# Designing a minibinder for a Micromonospora dioxygenase ferredoxin

The target is the ferredoxin subunit of bifunctional 3-phenylpropionate/cinnamic acid dioxygenase from Micromonospora sp. KC606.

Target sequence: MIRVCPVSALSPGESLRVDAEPPIAVFHTEDGEILAIDDTCTHQDASLADGWLEGCEVECPLHGSRFNLRTGRVDAPPAKKPVRTHDVVIEDDHIYVELSDEEPNLPPGVTLGSRS

Starting binder: NNNMSKEEKKERKARKILIELLKDYYKSQGEEFDPNSKLGKRIIKAFLADAKYLMTGIISESELENNAKRLEEKTGIPTKDVIRLIRKLVEKVR

This is the structural model for those sequences.
Amino acid sequence: MIRVCPVSALSPGESLRVDAEPPIAVFHTEDGEILAIDDTCTHQDASLADGWLEGCEVECPLHGSRFNLRTGRVDAPPAKKPVRTHDVVIEDDHIYVELSDEEPNLPPGVTLGSRS
Amino acid sequence: NNNMSKEEKKERKARKILIELLKDYYKSQGEEFDPNSKLGKRIIKAFLADAKYLMTGIISESELENNAKRLEEKTGIPTKDVIRLIRKLVEKVR
């Protein structure tokens, strides 16, 4: 599991990027859910942690693809492929993420380990 | 922290400049910008992302216009003013 941050460090409406390979994004929704997805938009190389969180969706800042945070599915184009979701564990007021075993959907030109 | 990366120093500078630009903009509209409010934090984050993408060449000027239209829908700041503020930020960070 990846140790992220204290729950108190991620207020409702906030998000953060977690350095992993590939990186992940953690969101705290206004409804009180803490959800984790792949950070890299499946359309082009942009950070979803920098996106606009609304309800249980995030809008990519680059071209406005929207992703459902519970399912990882694309809710609006131009992205076509989902992001992975990851399991969130809250223990001792701390956020942990257990990474999915599935292969990530990366945008064109992005590969695992291509970033240094 | 004297060992901040060059990237971190640049982001901190951009944030300071953006907050001042937003304060001036809101004042011109007869309003006050609160950078610590929930909406204020979201506005700062969104504007910094677009400025970074414009400055690094990841988006074109026409893509900036599309992004500004989406920000108008979320913030109520007119598209032309969003674009002007982002361009001012990039100019001042240089």
């Amino acid at each position: 599991m990846i140790r992220v941050c204290p729950v108190s460090a991620l207020s409702p409406g906030e998000s953060l990027r977690v350095d992993a390979e590939p990186p992940i994004a953690v969101f705290h929704t206004e409804d009180g859910e803490i959800l984790a997805i792949d950070d890299t938009c499946t359309h082009q190389d942009a950070s979803l942690a920098d996106g606009w969180l609304e309800g249980c969706e995030v809008e990519c800042p680059l071209h406005g693809s929207r992703f459902n945070l519970r399912t990882g599915r694309v809710d609006a184009p131009p992205a076509k492929k989902p992001v992975r979701t990851h399991d969130v564990v809250i223990e001792d007021d701390h956020i942990y993420v257990e990474l999915s075993d599935e292969e990530p959907n990366l945008p064109p030109g992005v590969t695992l380990g291509s970033r240094s | 922290n004297n060992n901040m990366s060059k990237e971190e120093k640049k982001e901190r500078k951009a944030r300071k400049i953006l907050i001042e630009l937003l304060k001036d903009y809101y004042k011109s509209q007869g309003e006050e910008f609160d950078p610590n409010s929930k909406l204020g934090k979201r506005i700062i984050k969104a504007f910094l992302a677009d400025a970074k993408y414009l400055m690094t060449g990841i988006i074109s000027e026409s893509e900036l216009e599309n992004n500004a239209k989406r920000l108008e829908e979320k913030t109520g700041i007119p598209t032309k003013d969003v674009i002007r503020l982002i361009r001012k930020l990039v100019e001042k960070v240089r």

All structures and outcomes here are predictions from a structural model, plausible but untested by experiment.

## Helix 2 and the binder's loops

The first candidate changes the binder's arginine 42 to valine. This helix 2 arginine lies against the target's Trp52, hydrogen-bonds to the Leu53 backbone and forms a salt bridge with Glu54. With the mutation applied, predicted binding falls far below that of the parent, the best design so far. No reliable complex emerges, probably because valine is short and lacks a polar tip.

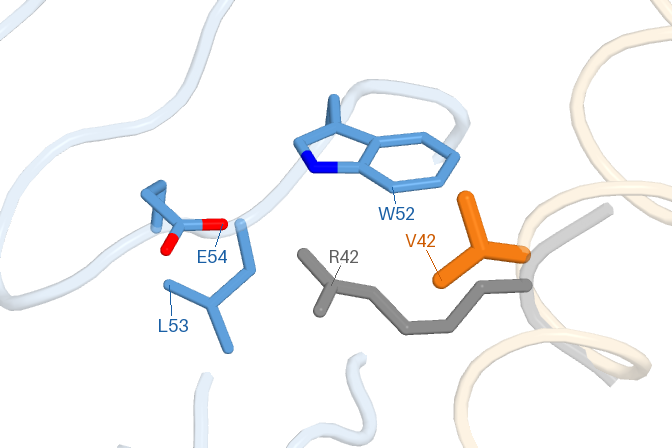
Arginine 42 to valine, overlaid on the parent's pose by the target's Trp52, Leu53 and Glu54, with the old side chain gray, the new one orange and target residues blue. The close-ups each come from a single predicted structure, whose polar contacts are dashed; some don't hold up in repeat predictions, and the text doesn't count them.

Next is isoleucine 59 to leucine, at a loop position touching the target's Leu62. The predicted call: it enhances binding, and this becomes the parent. Leucine keeps the contact, while the binder's Lys52 gains a salt bridge to the target's Asp50, and the binder's Tyr53 reaches the target's Ala46 and Ser47 backbone. Moving the side chain's branch may let helix 2 settle closer.

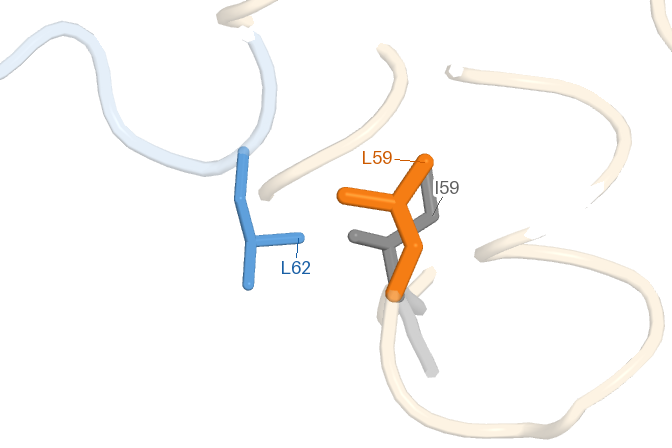
Isoleucine 59 to leucine beside the target's Leu62.

When it comes to glutamate 31 to leucine, in a loop with no lasting target contact, modelled binding stays about where it was. Leucine finds no partner either, and the parent stands.

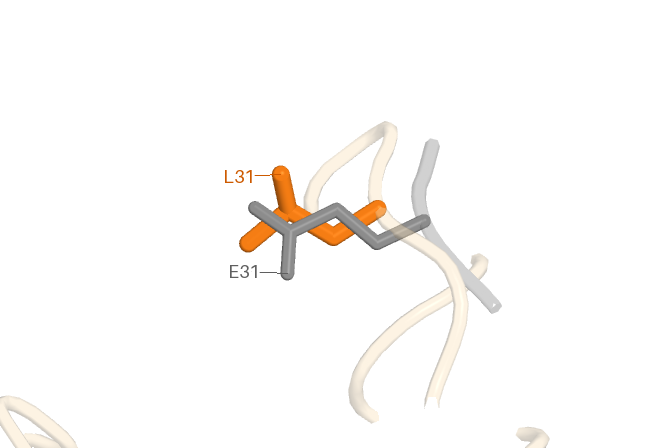
Glutamate 31 to leucine, with no target residue close enough to draw.

## Helix 3 and its neighbors

Arginine 70 to tyrosine replaces a helix 3 residue that pairs with the target's Glu59 and rests on His63 and Gly64. The predicted interaction keeps roughly the parent's strength. However, the binder docks differently, with tyrosine on the target's Pro77 and Pro78, so the tie does not show that tyrosine can do arginine's job. The parent stays.

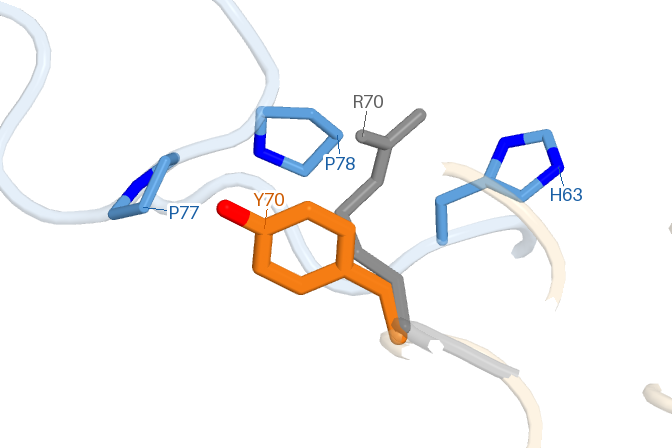
Arginine 70 to tyrosine by the target's His63, Pro77 and Pro78, with the parent overlaid on the candidate's pose.

Leucine 59 to methionine arrives with lysine 74 to threonine. The leucine touches the target's Leu62, while the helix 3 lysine lies on the target's Trp52 and pairs with its Glu59. In silico, the pair should lower affinity sharply. The pose shifts, leaving methionine grazing the target's Gln44 and threonine grazing its Glu59. Losing lysine's reach and charge could explain this, but neither mutation is tested alone.

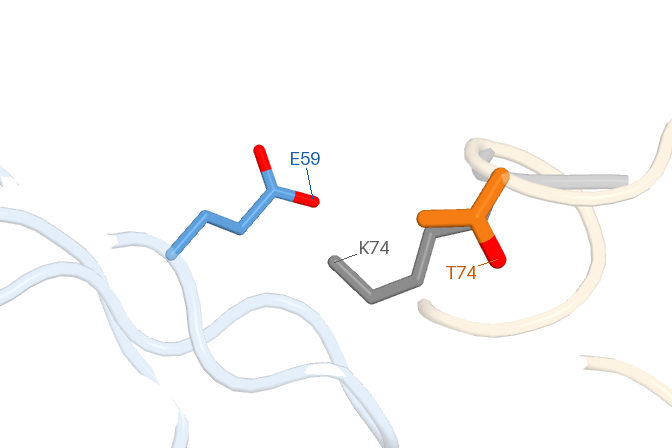
Lysine 74 to threonine near the target's Glu59, with the parent overlaid on the candidate's pose.

Alanine 49 to leucine enlarges a helix 2 residue facing the target's Pro61. This candidate is predicted to bind about as well as the parent and is not kept. Leucine also reaches the target's Asp50, and the binder's Lys45 and Lys74 gain salt bridges. But Lys45 loses the target's Ser15, and the binder's Lys52 and Tyr53 give up contacts, so the changes may cancel out.

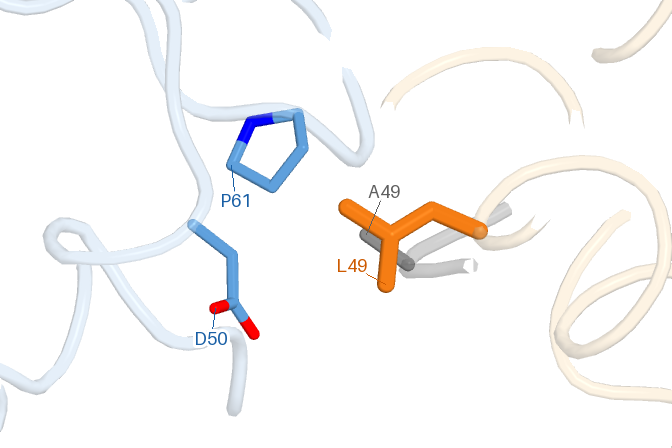
Alanine 49 to leucine beside the target's Asp50 and Pro61.

Arginine 70 to threonine revisits the residue spanning the target's Glu59, His63 and Gly64. With it applied, modelled binding is greatly reduced. The binder shifts, and threonine touches only the target's His63. Like tyrosine, it cannot supply the salt bridge that seems to hold the original pose.

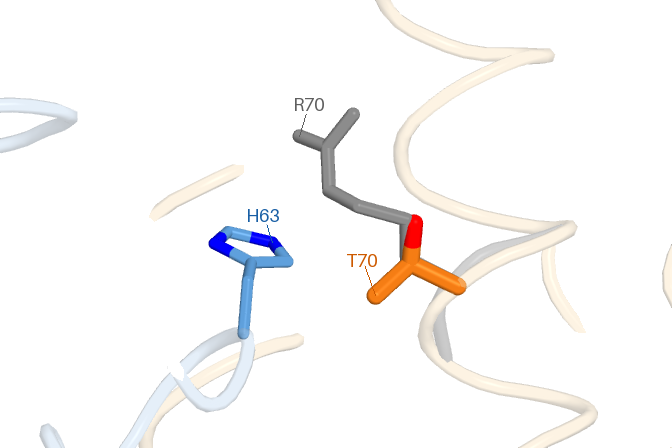
Arginine 70 to threonine near the target's His63, with the parent overlaid on the candidate's pose.

Glutamate 63 to arginine reverses the charge of a helix 3 residue that rests on the target's His63 and hydrogen-bonds to it. The predicted call: little effect on binding, so the parent stays. Arginine only brushes the histidine, suggesting that this hydrogen bond is dispensable.

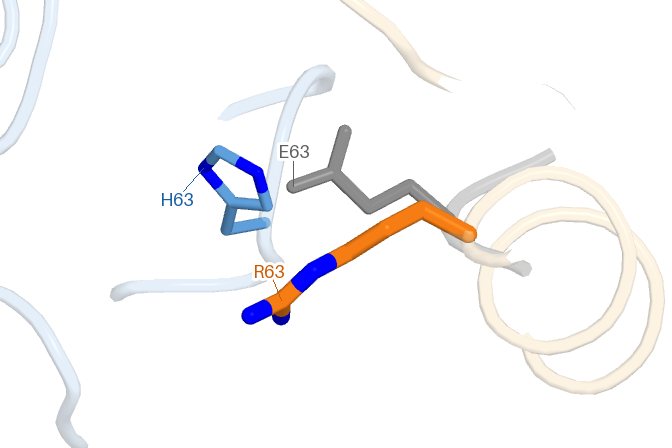
Glutamate 63 to arginine beside the target's His63.

Threonine 56 to alanine comes with glutamate 63 to aspartate. The helix 2 threonine has no stable target contact, and the glutamate bonds to the target's His63. For this pair, predicted binding gets better, and both mutations join the parent. Alanine makes no contact, while aspartate keeps the hydrogen bond and packing. A shorter acid may be easier to hold in place, but the contacts do not explain the gain or show which mutation earns it.

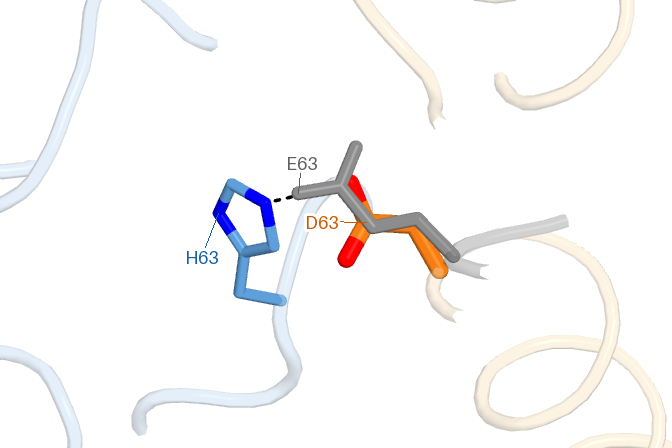
Glutamate 63 to aspartate beside the target's His63.

## Helix 2 and the loop after it

Arginine 42 to tyrosine is paired with tyrosine 53 to leucine. The arginine engages the target's Trp52, Leu53 and Glu54; the original tyrosine covers the target's Ala46, Pro61 and Leu62 and bonds to its Ser47 backbone. The predicted interaction loses much of the parent's strength. The model finds no convincing placement, plausibly because helix 2 loses anchors at separate sites, though their shares are unclear.

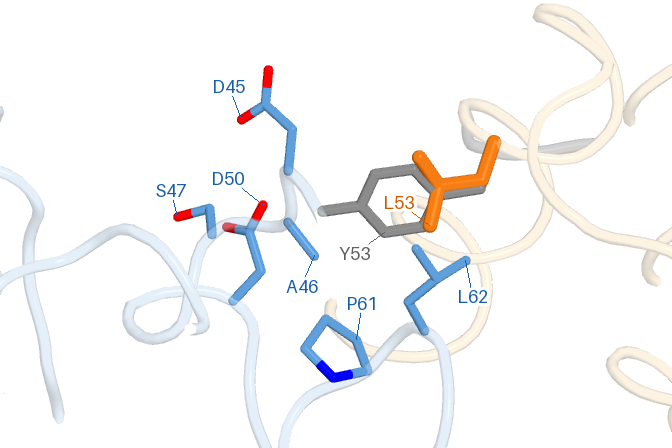
Tyrosine 53 to leucine, overlaid on the parent's pose near the target's Ala46, Ser47, Pro61 and Leu62.

Lysine 45 to tyrosine alters a helix 2 residue that hydrogen-bonds to the target's Ser15 and Ala49 backbone and lies against Asp50. In silico, it should lower affinity steeply. The binder moves, and tyrosine lands on the target's Leu62. A stiff ring is probably a poor substitute for a flexible chain whose amine can donate hydrogen bonds in several directions.

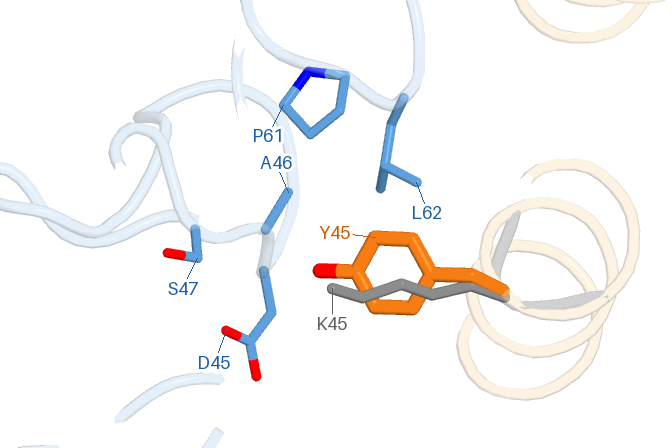
Lysine 45 to tyrosine near the target's Asp45, Pro61 and Leu62, with the parent overlaid on the candidate's pose.

Isoleucine 58 to lysine puts a charge at a loop position touching the target's Leu62. This candidate is a better predicted binder than the parent and replaces it. Lysine trades the nonpolar contact for a hydrogen bond to the target's Asp45 backbone, and the binder's Lys38 now nestles against the target's Glu30. A positive charge likely suits this acidic target, while the binder's Leu59 still covers the target's Leu62.

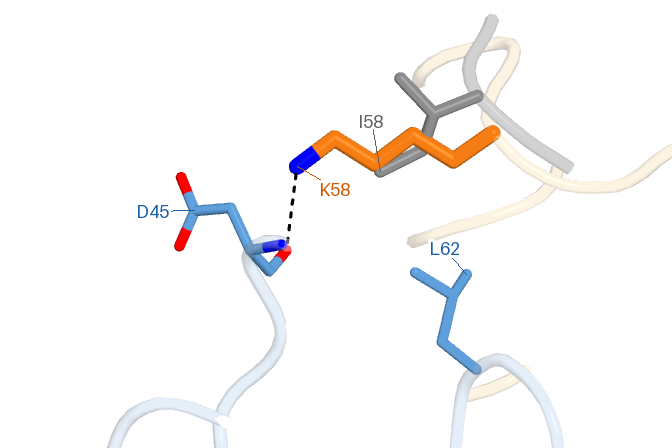
Isoleucine 58 to lysine by the target's Asp45 and Leu62.

## Helix 4 and the outer loops

Valine 82 to threonine, in helix 4, accompanies arginine 94 to glutamine, at the binder's end. Neither original residue holds a target contact. With both applied, binding is presumably maintained, and neither is kept. The new residues also stay clear of the target, and the binder's Lys38 stops packing against the target's Glu30 at no evident cost.

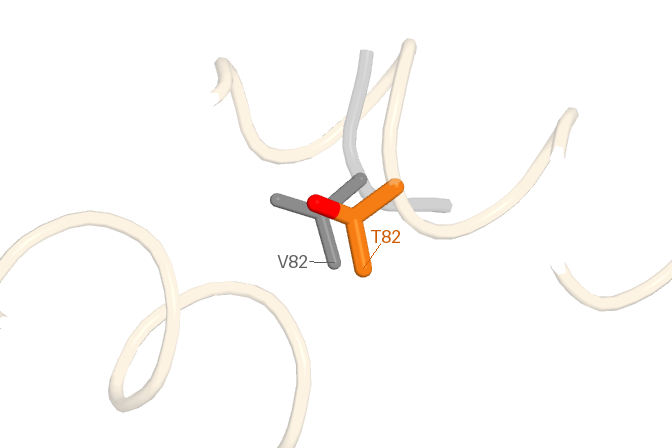
Valine 82 to threonine, with no target residue close enough to draw.

Glutamate 31 to leucine returns on the current parent, where this loop residue still has no target partner. The predicted call: essentially no change, and it is set aside. Leucine again appears too distant to contribute.

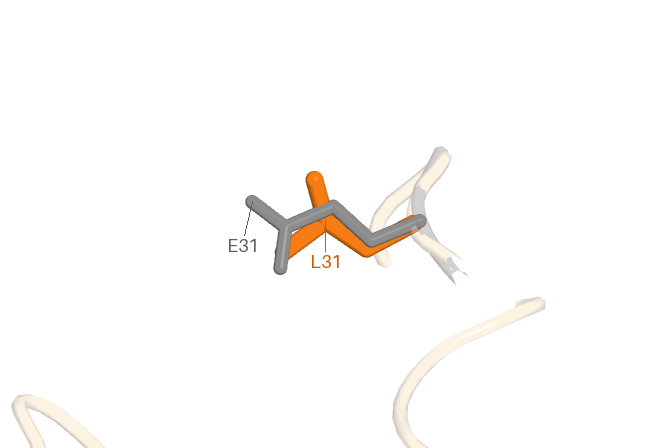
Glutamate 31 to leucine, with no target residue within drawing range.

## Around the target's Trp52 and Pro61

When it comes to leucine 71 to tyrosine, at a helix 3 position against the target's Trp52, modelled binding gets worse. Tyrosine still meets the tryptophan, and the binder's Leu39, Arg42 and Arg70 even add contacts. These do not explain the loss, though the larger polar ring may fit less comfortably.

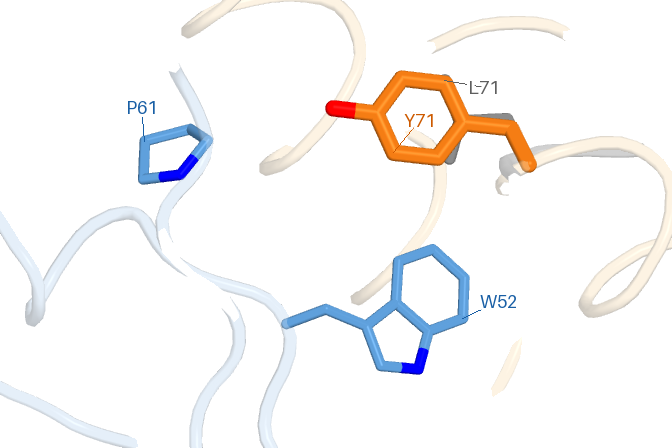
Leucine 71 to tyrosine by the target's Trp52 and Pro61.

Arginine 42 to tyrosine now appears alone. In this parent, the arginine lies on the target's Trp52 and bonds to its Leu53 backbone. The predicted interaction is far weaker than the parent's. Tyrosine keeps the tryptophan contact but loses the bond, while the binder's Ala46 and Leu71 come off that ring and its Lys38 stops packing on the target's Glu30. Together with the valine result, this suggests the site needs arginine's reach and hydrogen-bonding tip.

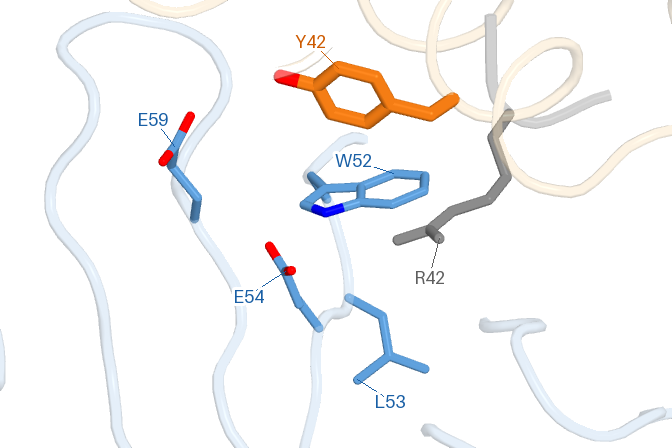
Arginine 42 to tyrosine by the target's Trp52, Leu53, Glu54 and Glu59.

Arginine 70 to tyrosine is also retried, with the arginine now pairing with the target's Glu59 and touching Gly64. In silico, it should lower affinity greatly. Tyrosine again sits on the target's Pro77 and Pro78, and the binder's Lys38 loses its packing against the target's Glu30. The proline contacts may have compensated for the missing salt bridge earlier; why they would not here is unclear.

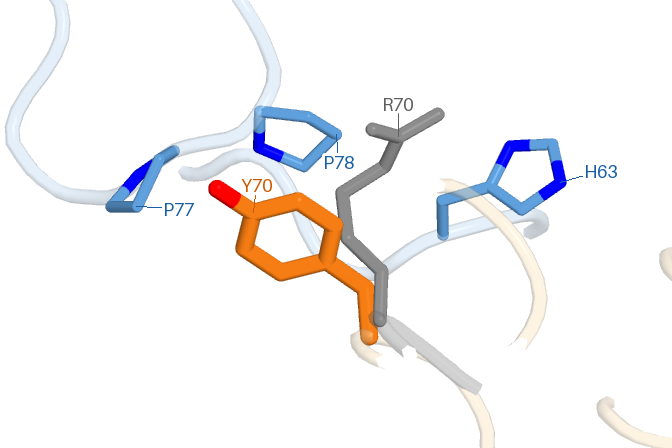
Arginine 70 to tyrosine near the target's His63, Pro77 and Pro78, with the parent overlaid on the candidate's pose.

Asparagine 67 to valine removes a helix 3 amide that hydrogen-bonds to the backbone of the target's Pro61 and Leu62. This candidate is expected to bind about as well as the parent, which stays. Valine only skims those residues, and the binder's Lys38 and Leu71 lose packing. However, the binder's Arg70 picks up a bond to the target's Leu62 backbone, perhaps filling in.

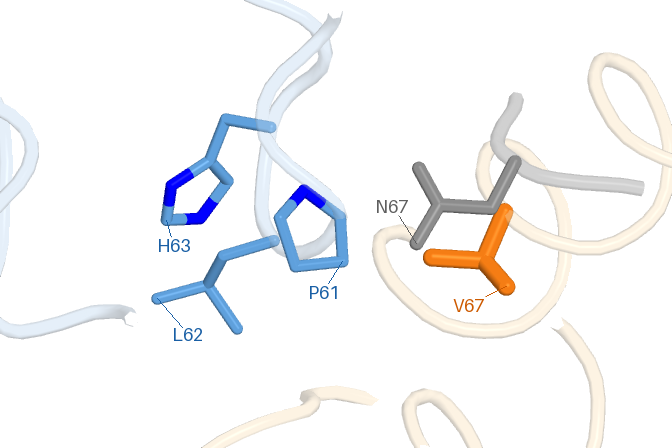
Asparagine 67 to valine by the target's Pro61, Leu62 and His63.

Lysine 58 to leucine comes with asparagine 67 to isoleucine. The lysine bonds to the target's backbone at Asp45, and the asparagine at Pro61 and Leu62. With both applied, predicted binding is reduced. Leucine finds no lasting partner, isoleucine rests on the target's Leu62, and the binder's Arg70, Lys38 and Leu71 respond much as before. Since valine is tolerated at 67, losing the lysine is the likelier cause, though isoleucine's bulk could contribute.

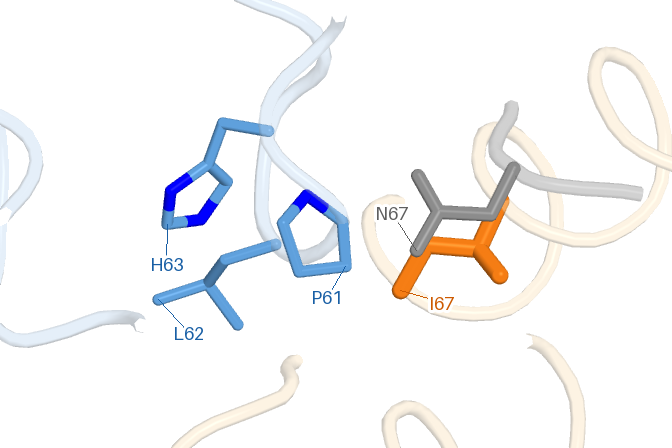
Asparagine 67 to isoleucine by the target's Pro61, Leu62 and His63.

## What this target wants

The best design carries isoleucine 59 to leucine, threonine 56 to alanine, glutamate 63 to aspartate and isoleucine 58 to lysine. It is predicted to bind far better than the start, with a confidently modelled interface.

Final binder: NNNMSKEEKKERKARKILIELLKDYYKSQGEEFDPNSKLGKRIIKAFLADAKYLMAGKLSESDLENNAKRLEEKTGIPTKDVIRLIRKLVEKVR

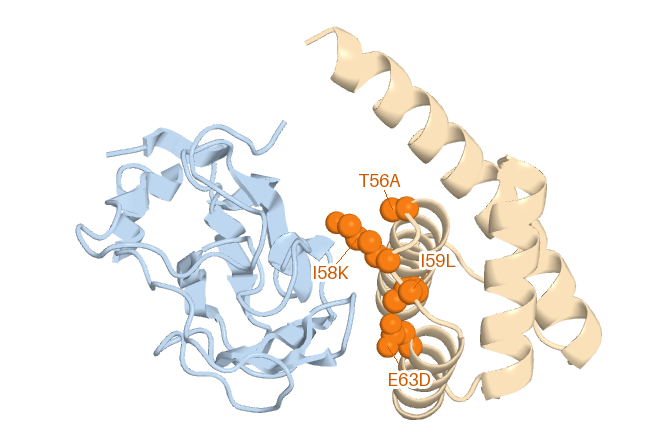
The final complex, with the target pale blue, the binder pale orange and side chains that differ from the start as orange spheres.

The predictions favor long, positive side chains at the binder's key positions: Arg42 for the target's Trp52 and Leu53 backbone, Lys45 for its Ser15 and Ala49 backbone, Lys58 for its Asp45 backbone, and Arg70 for its Glu59. The binder's Tyr53 and Lys74 also look worth keeping, though each is changed only in a pair.

Nonpolar contacts are best served by leucines, with the binder's Leu59 on the target's Leu62 and its Leu71 on the target's Trp52. The binder's positions 49, 63 and 67 are more forgiving, with aspartate at 63 favored alongside alanine at 56. Changes at 31, 82 and 94 offer little.

Above all, the predictions argue against trading the binder's Arg42, Lys45 or Arg70 for tyrosine, or either arginine for a short side chain. This target seems to reward residues that can lie along its surface and finish in a hydrogen bond or salt bridge.